# Designing an antibody Fv against a HicB family antitoxin

The target is a type II toxin-antitoxin system HicB family antitoxin from Pleurocapsales.

Target sequence: MDSLKYKIVIQWSNEDNCFLVSLPDFADEQQWVTHGETYQEALENAIEVMDILVEIYQEKGKALPVANTLYNSVA

Starting heavy (HC) and light (LC) variable domains, each numbered sequentially: VH: EVKLLESGPGLVQPSQTLSLTCTVSGFSLTDYGVSWVRQPPGKGLEWIAAILSGGHKFYNSALKSRLSINRDTSKSQVFLKMNSLQTEDTAIYFCTRYSLRNAMDYWGPGTMVTVSS VL: DIQMTQSPPSLSASLGDKVTITCQASQDLHDLLAWYQQKPGKAPRQLIRYVDTLELGTPSRFSGSGSGRDFSFSISNVASEDIASYYCLQILNRPTFGAGTKLEIK

Predicted starting complex, target first:
Amino acid sequence: MDSLKYKIVIQWSNEDNCFLVSLPDFADEQQWVTHGETYQEALENAIEVMDILVEIYQEKGKALPVANTLYNSVA
Amino acid sequence: EVKLLESGPGLVQPSQTLSLTCTVSGFSLTDYGVSWVRQPPGKGLEWIAAILSGGHKFYNSALKSRLSINRDTSKSQVFLKMNSLQTEDTAIYFCTRYSLRNAMDYWGPGTMVTVSS
Amino acid sequence: DIQMTQSPPSLSASLGDKVTITCQASQDLHDLLAWYQQKPGKAPRQLIRYVDTLELGTPSRFSGSGSGRDFSFSISNVASEDIASYYCLQILNRPTFGAGTKLEIK
């Protein structure tokens, strides 16, 4: 995979005292899939989880989620 | 050959702090994480803490306030501390090799911890 | 946190039977689910990862299936060495084991 264009959302959690990561393009209601103590760690972990999910989908012949690009409407 | 080995005090009194060590060989702690899982006698498995290859730590939500996980990568050791022990913390404690790619693919033999007066 | 409901808590089988154990998650796991066997007095052994991928050395009579929130583990041709407790594990976030299923041979 040359590059993935899925959304990554990184948000601070006071409850967990860390950054939580969600991957909104994957069709589910999961609020977060990984975490990190810094933005950099959270992003690195997010990419690892994303790569693993894509590999699993491909190995099982599941259709990957369609990546939503930047919002079309500028008006 | 991947191996993990738990060591700990065996018998501990209530309110004391548990200190467990997992010594690993056959892999680097910078390549794979380690997880701790406990099992009370006659009961199921309960995950309690993990430290990932990058050093990220996470804990069972119900136990988080009493737990601390750390490591020394140069000694191939992972440490678990649990404060304010209660008799309900009596269990076999296992350390496992852990990663998102491999789940918990290698397990130590476990060490029994008895919390009793 | 993700809840894992494993059933049945125990089952009794005859040699040669096929048995099935189920796990239901409170949310989609994206196939990040594994199955473990624990023989009496031993540490658990990982048998299956990613729902249906057999670990090296897992006999082919063991299988897994399912997707989303609903997963099954089956043993065909049950043998006496299969006497054990079996656990599912989700690894999408903070790992959670199912409550376990004890298999006995009658």

Every structure and binding effect described here is a computational prediction, not a measurement.

## 1. HC L100I with LC L32A

HC Leu100, in CDR-H3, rests against target Val49 and Ile52, while LC Leu32, in CDR-L1, meets target Ile56. Changing both is predicted to impair binding, so the starting design remains the parent sequence.

The variant has no reliable placement on the target. Alanine probably covers too little of this hydrophobic helix face, though the pairing leaves the cause open.

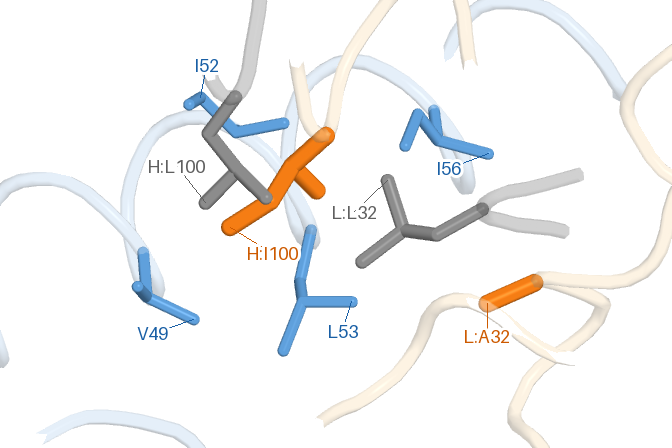
HC L100I and LC L32A near target Val49, Ile52, Leu53 and Ile56, with old side chains gray, new ones orange and target residues blue. Here and below, any dashes link polar atoms that lie close in one sampled model; a bond that most other predictions lack is treated as absent in the text.

## 2. HC R101N with LC D52V/N93R

HC Arg101 (CDR-H3) touches target Ile52 and forms a salt bridge with Glu55. LC Asp52 (CDR-L2) pairs with target Lys60, and LC Asn93 (CDR-L3) lies against target Trp32. The combination is predicted to impair binding and is dropped.

The modelled complex is too uncertain to show new contacts. Removing the charged partners of target Glu55 and Lys60 is a plausible cost, but the bulky new arginine may also contribute.

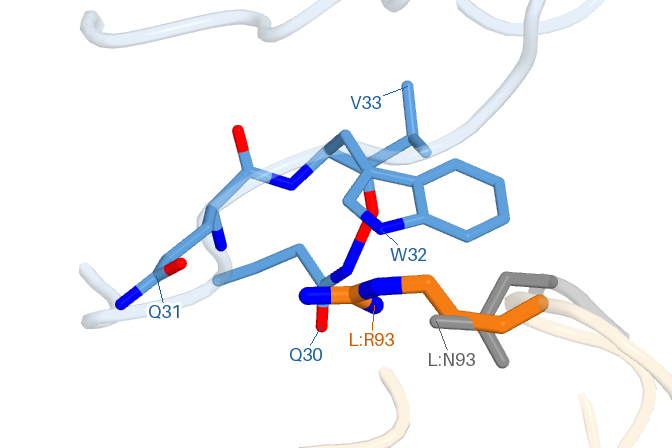
LC N93R, overlaid on the parent's pose, beside target Gln30, Gln31, Trp32 and Val33.

## 3. HC R101L with LC D52M

Here hydrophobic residues replace HC Arg101 and LC Asp52, the partners of target Glu55 and Lys60. This too is predicted to impair binding, and the parent sequence stays.

Again no dependable pose emerges. Leucine and methionine can pack but cannot form salt bridges. With LC Asn93 untouched this time, the result suggests that at least one of the original charged residues matters.

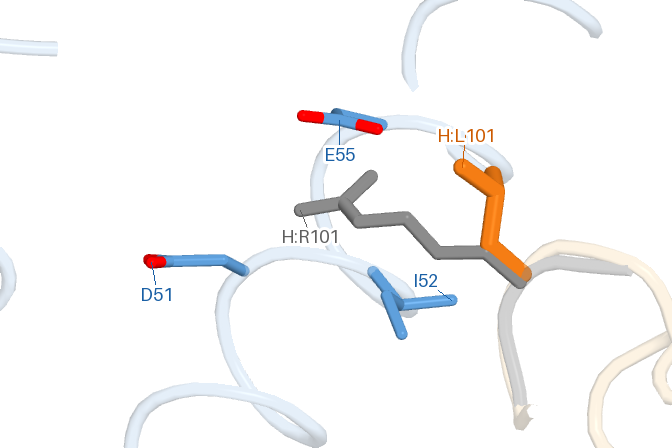
HC R101L, superimposed on the parent's pose, with target Asp51, Ile52 and Glu55.

## 4. HC H56F with LC D28M/D31K

HC His56 (CDR-H2) leans on target Glu41 and hydrogen-bonds to it. In CDR-L1, LC Asp28 has no consistent partner, while LC Asp31 touches target Lys60 and forms a salt bridge with Lys62. The set is predicted to impair binding and is not kept.

With no trustworthy bound arrangement, only chemistry offers clues. Phenylalanine cannot supply histidine's hydrogen bond, and LC Lys31 would put positive charge beside the target's lysines.

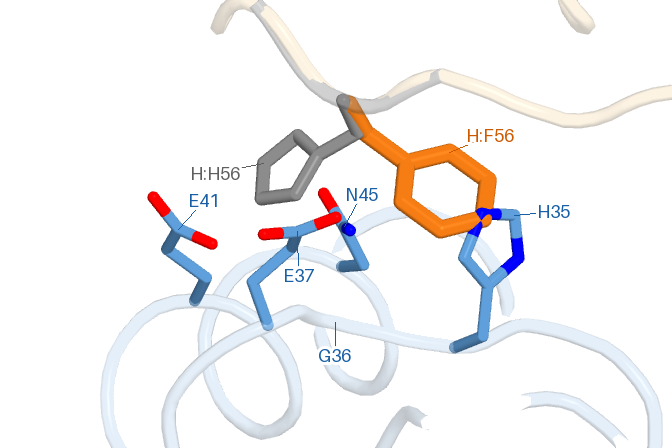
HC H56F, laid over the parent's pose, near target His35, Glu37, Glu41 and Asn45.

## 5. HC L100I with LC D28E

HC Leu100, which covers target Val49 and Ile52, again becomes isoleucine, and the unengaged LC Asp28 is lengthened. Predicted binding is essentially unchanged, and the parent sequence is retained.

HC Ile100 keeps target Ile52 but not Val49, and LC Glu28 makes a backbone hydrogen bond with target Gln31. Isoleucine is tolerated in this company, which points toward LC L32A as the likelier problem in variant 1.

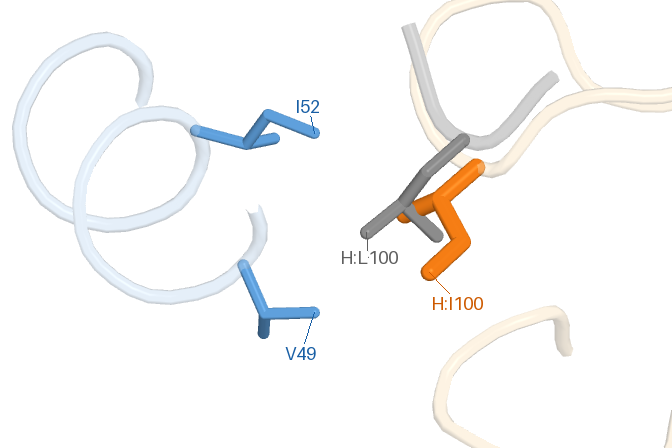
HC L100I with target Val49 and Ile52.

## 6. LC N93T

LC Asn93, next to target Trp32, becomes threonine. The change has little predicted effect on binding and is not carried forward.

LC Thr93 sits against target Val33 instead, apparently trading one modest contact for another.

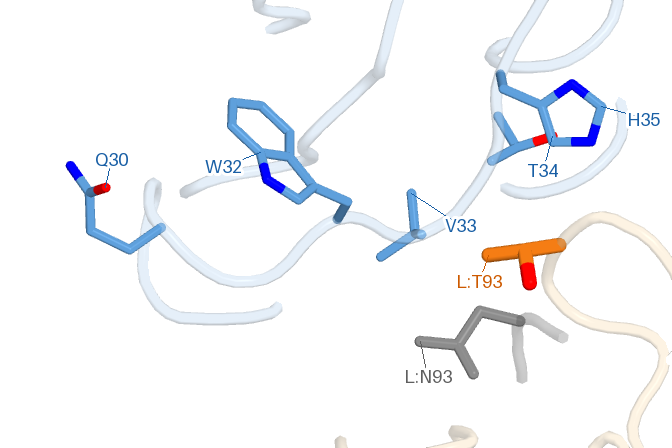
LC N93T beside target Trp32, Val33, Thr34 and His35.

## 7. LC L32V

LC Leu32, in contact with target Ile56, is shortened to valine. Binding is predicted to stay about level, so leucine remains.

LC Val32 only grazes target Leu53 and Ile56. Close packing here therefore seems dispensable. Alanine in variant 1 may have been a step too small, or harmful only in combination.

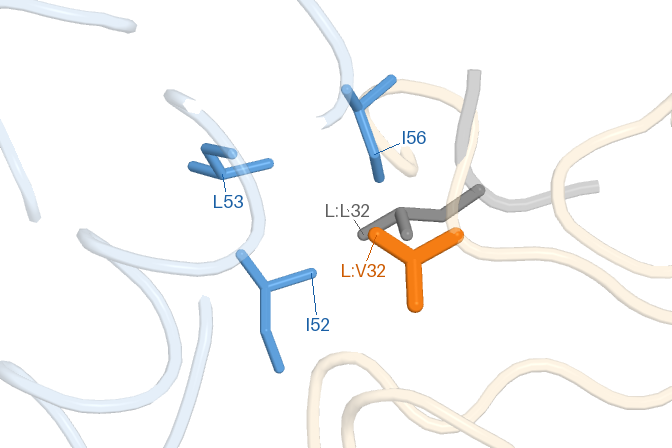
LC L32V facing target Ile52, Leu53 and Ile56.

## 8. HC N102D with LC D31E

HC Asn102 (CDR-H3) has no stable target contact, and LC Asp31 sits against target Lys60 while pairing with Lys62. Together the changes are predicted to improve binding greatly, and this variant becomes the parent sequence.

LC Glu31 forms salt bridges with both target Lys60 and Lys62, and packs against Ile56 and Lys60. Elsewhere, LC Asn93 gains contact with target Val33 and Thr34 and a hydrogen bond to His35. Glutamate's extra reach is the most visible explanation. HC Asp102 still has no steady partner, but an indirect contribution cannot be excluded.

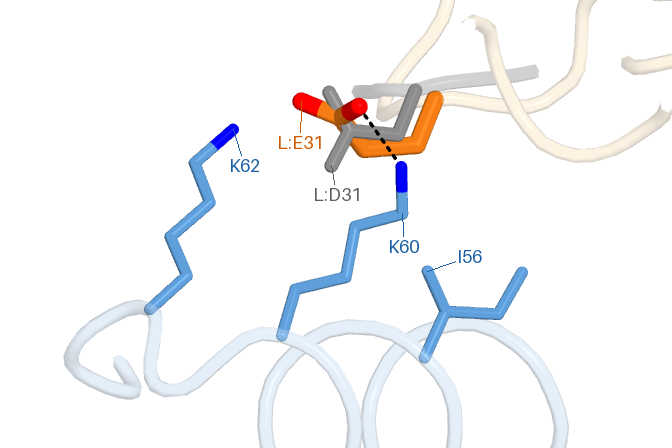
LC D31E with target Ile56, Lys60 and Lys62.

## 9. HC G54K

HC Gly54, in CDR-H2, makes no lasting contact with the target. Lysine here is predicted to improve binding and joins the parent sequence.

HC Lys54 forms a salt bridge with target Glu48, although LC Glu31 loses its packing against target Lys60. A long, positive side chain probably suits this acidic stretch of helix, which glycine could not reach.

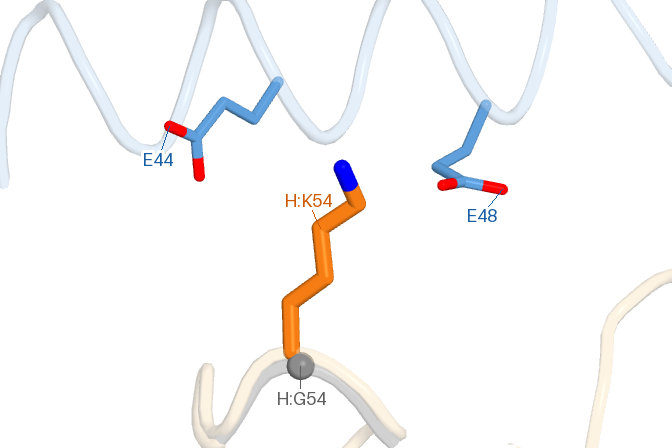
HC G54K near target Glu44 and Glu48.

## 10. HC F58S

The ring of HC Phe58 (CDR-H2) lies against target His35 and Asn45. Swapping it for serine is predicted to impair binding, so phenylalanine stays.

HC Ser58 hydrogen-bonds to target His35, but the ring's packing is gone. Contacts also shift elsewhere: LC Arg94 gains a salt bridge with target Asp16, for example, while LC Leu32 lets go of target Ile52. A small polar group seems a poor substitute for aromatic surface here.

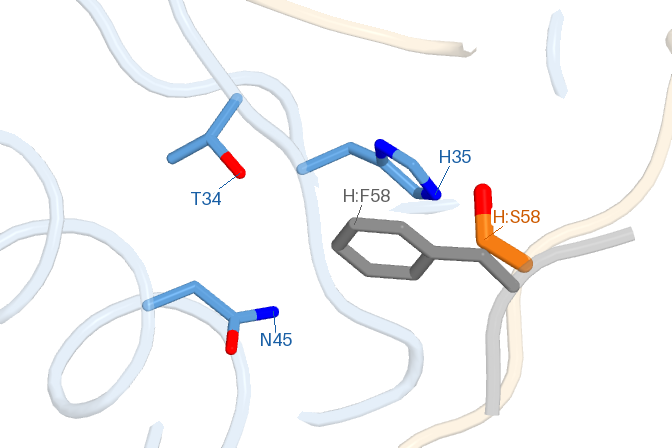
HC F58S with target Thr34, His35 and Asn45.

## 11. HC K54Y with LC Q27N/N93R

HC Lys54 pairs with target Glu48. LC Gln27 (CDR-L1) touches target Gln31 and hydrogen-bonds to the Trp32 backbone, and LC Asn93 engages target Val33, Thr34 and His35. The variant is predicted to impair binding severely and is discarded.

No convincing pose is found. Tyrosine gives up the charge that appeared to help in variant 9, and arginine may crowd the target strand. Both variants carrying LC Arg93 fare poorly, but neither isolates it.

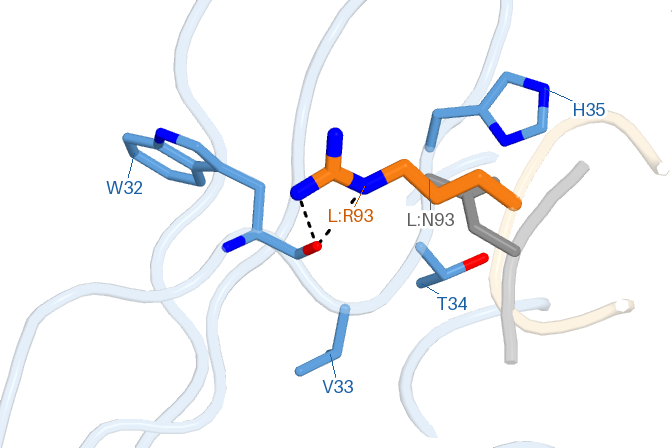
LC N93R with target Trp32, Val33, Thr34 and His35.

## 12. HC F58W with LC H30L/N93D

HC Phe58 contacts target His35 and Asn45, and LC His30 (CDR-L1) meets target Phe26 and Leu53. LC Asn93 lies along target Val33 and Thr34, hydrogen-bonding to His35. These changes are predicted to improve binding, and all enter the parent sequence.

HC Trp58 keeps packing against target His35 and adds a hydrogen bond to Glu41. LC Leu30 nestles among target Ala27, Val33 and Leu53, while LC Asp93 touches and hydrogen-bonds to target Thr34 and His35. LC Leu32 loses target Leu53 and Ile56, consistent with its tolerance in variant 7. Each new side chain plausibly matches its surroundings, but none can be credited alone.

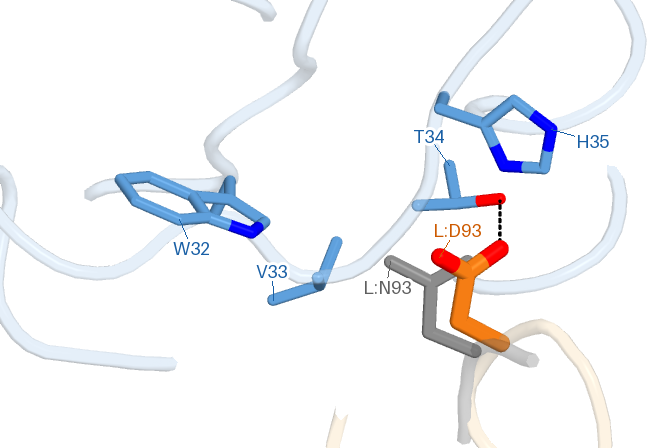
LC N93D alongside target Trp32, Val33, Thr34 and His35.

## 13. LC L92W/D93S

In CDR-L3, LC Leu92 rests on target Val33, and LC Asp93 hydrogen-bonds to target Thr34 and His35. Replacing both is predicted to impair binding sharply, and the parent sequence stands.

LC Trp92 reaches target Val33, Val49 and Leu53, but LC Ser93 merely brushes the strand, and HC Leu100 loses target Val49 and Ile52. Tryptophan may be displacing the heavy chain from the hydrophobic patch while serine forfeits the hydrogen bonds. One residue can gain contacts at the expense of the whole interface.

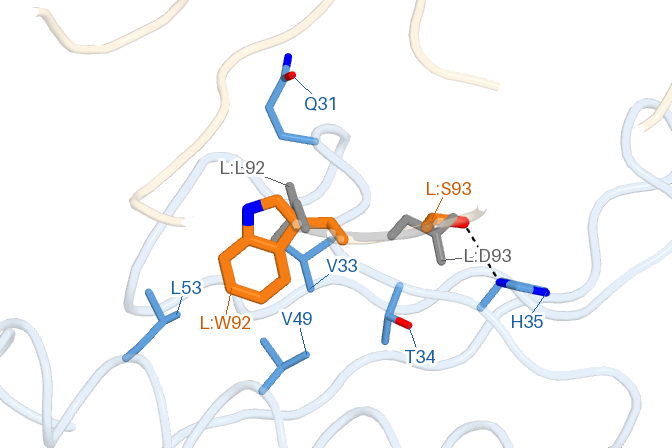
LC L92W/D93S with target Val33, Thr34, His35, Val49 and Leu53.

## 14. LC Q27N

LC Gln27, which contacts target Gln31 and the Trp32 backbone, is shortened by a methylene. The prediction is for similar binding, and glutamine is retained.

LC Asn27 keeps the hydrogen bond to target Trp32 but loses the packing, while LC Arg69 picks up a hydrogen bond to target Gln31. This makes Q27N an unlikely main cause of the decline in variant 11.

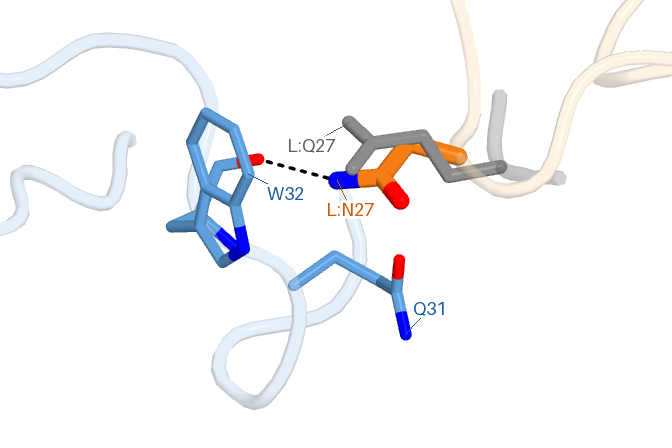
LC Q27N next to target Gln31 and Trp32.

## 15. LC L92D

LC Leu92, the partner of target Val33, becomes aspartate. This change is predicted to impair binding and is left out.

LC Asp92 scarcely reaches target Val33 and Thr34. LC Arg94 gains a hydrogen bond to target His35, but LC Asp93 loses its bond to target Thr34, and CDR-L1 packing loosens at target Ala27 and Ile56. A charge beside valine is probably unfavorable and may unsettle neighboring residues.

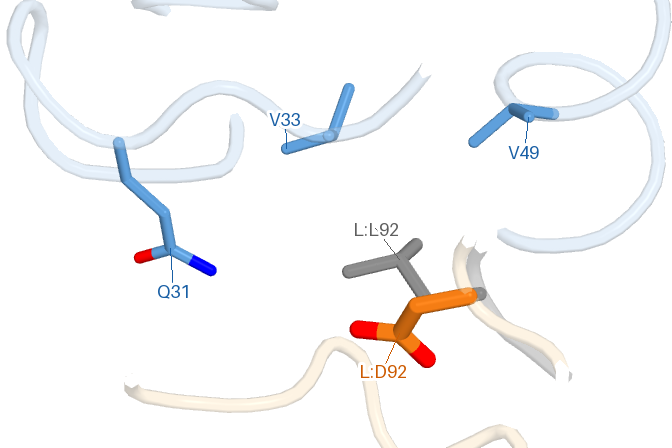
LC L92D near target Gln31, Val33 and Val49.

## What this target wants from a binder

The best design is variant 12, which carries HC G54K/F58W/N102D and LC H30L/D31E/N93D and is predicted to bind far better than the start.

Final sequence: VH: EVKLLESGPGLVQPSQTLSLTCTVSGFSLTDYGVSWVRQPPGKGLEWIAAILSKGHKWYNSALKSRLSINRDTSKSQVFLKMNSLQTEDTAIYFCTRYSLRDAMDYWGPGTMVTVSS VL: DIQMTQSPPSLSASLGDKVTITCQASQDLLELLAWYQQKPGKAPRQLIRYVDTLELGTPSRFSGSGSGRDFSFSISNVASEDIASYYCLQILDRPTFGAGTKLEIK

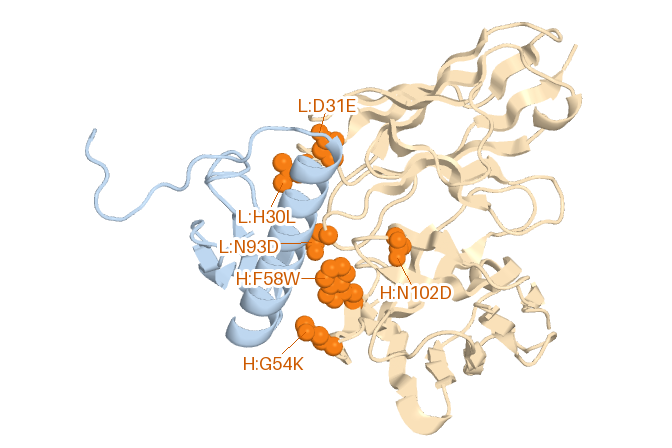
The final complex, with the target pale blue, the binder pale orange and side chains that differ from the start as orange spheres.

Along the target helix, the predictions favor complementary charges. Acidic LC Glu31 and Asp52 face target Lys60, with LC Glu31 also reaching the nearby target Lys62, and HC Arg101 pairs with target Glu55. HC Lys54 and the hydrogen-bonding HC His56 suit the acidic stretch from target Glu41 to Glu48, although in the final model the lysine rests on Glu44 rather than bridging to Glu48.

Between these charged regions, they favor medium-sized aliphatic side chains: HC Leu100 on target Val49 and Ile52, and LC Leu30 and Leu92 around target Val33. At target Thr34 and His35, they favor an aromatic ring at HC 58 and a compact hydrogen-bonding residue, such as aspartate, at LC 93. LC 27 and 32 tolerate modest shortening.

The clearest things to avoid are serine at HC 58 and aspartate at LC 92. On the less direct evidence of combined changes, the predictions also disfavor neutralizing HC 101 and LC 52 together, positive charge at LC 31 or 93, and tryptophan at LC 92 paired with serine at LC 93.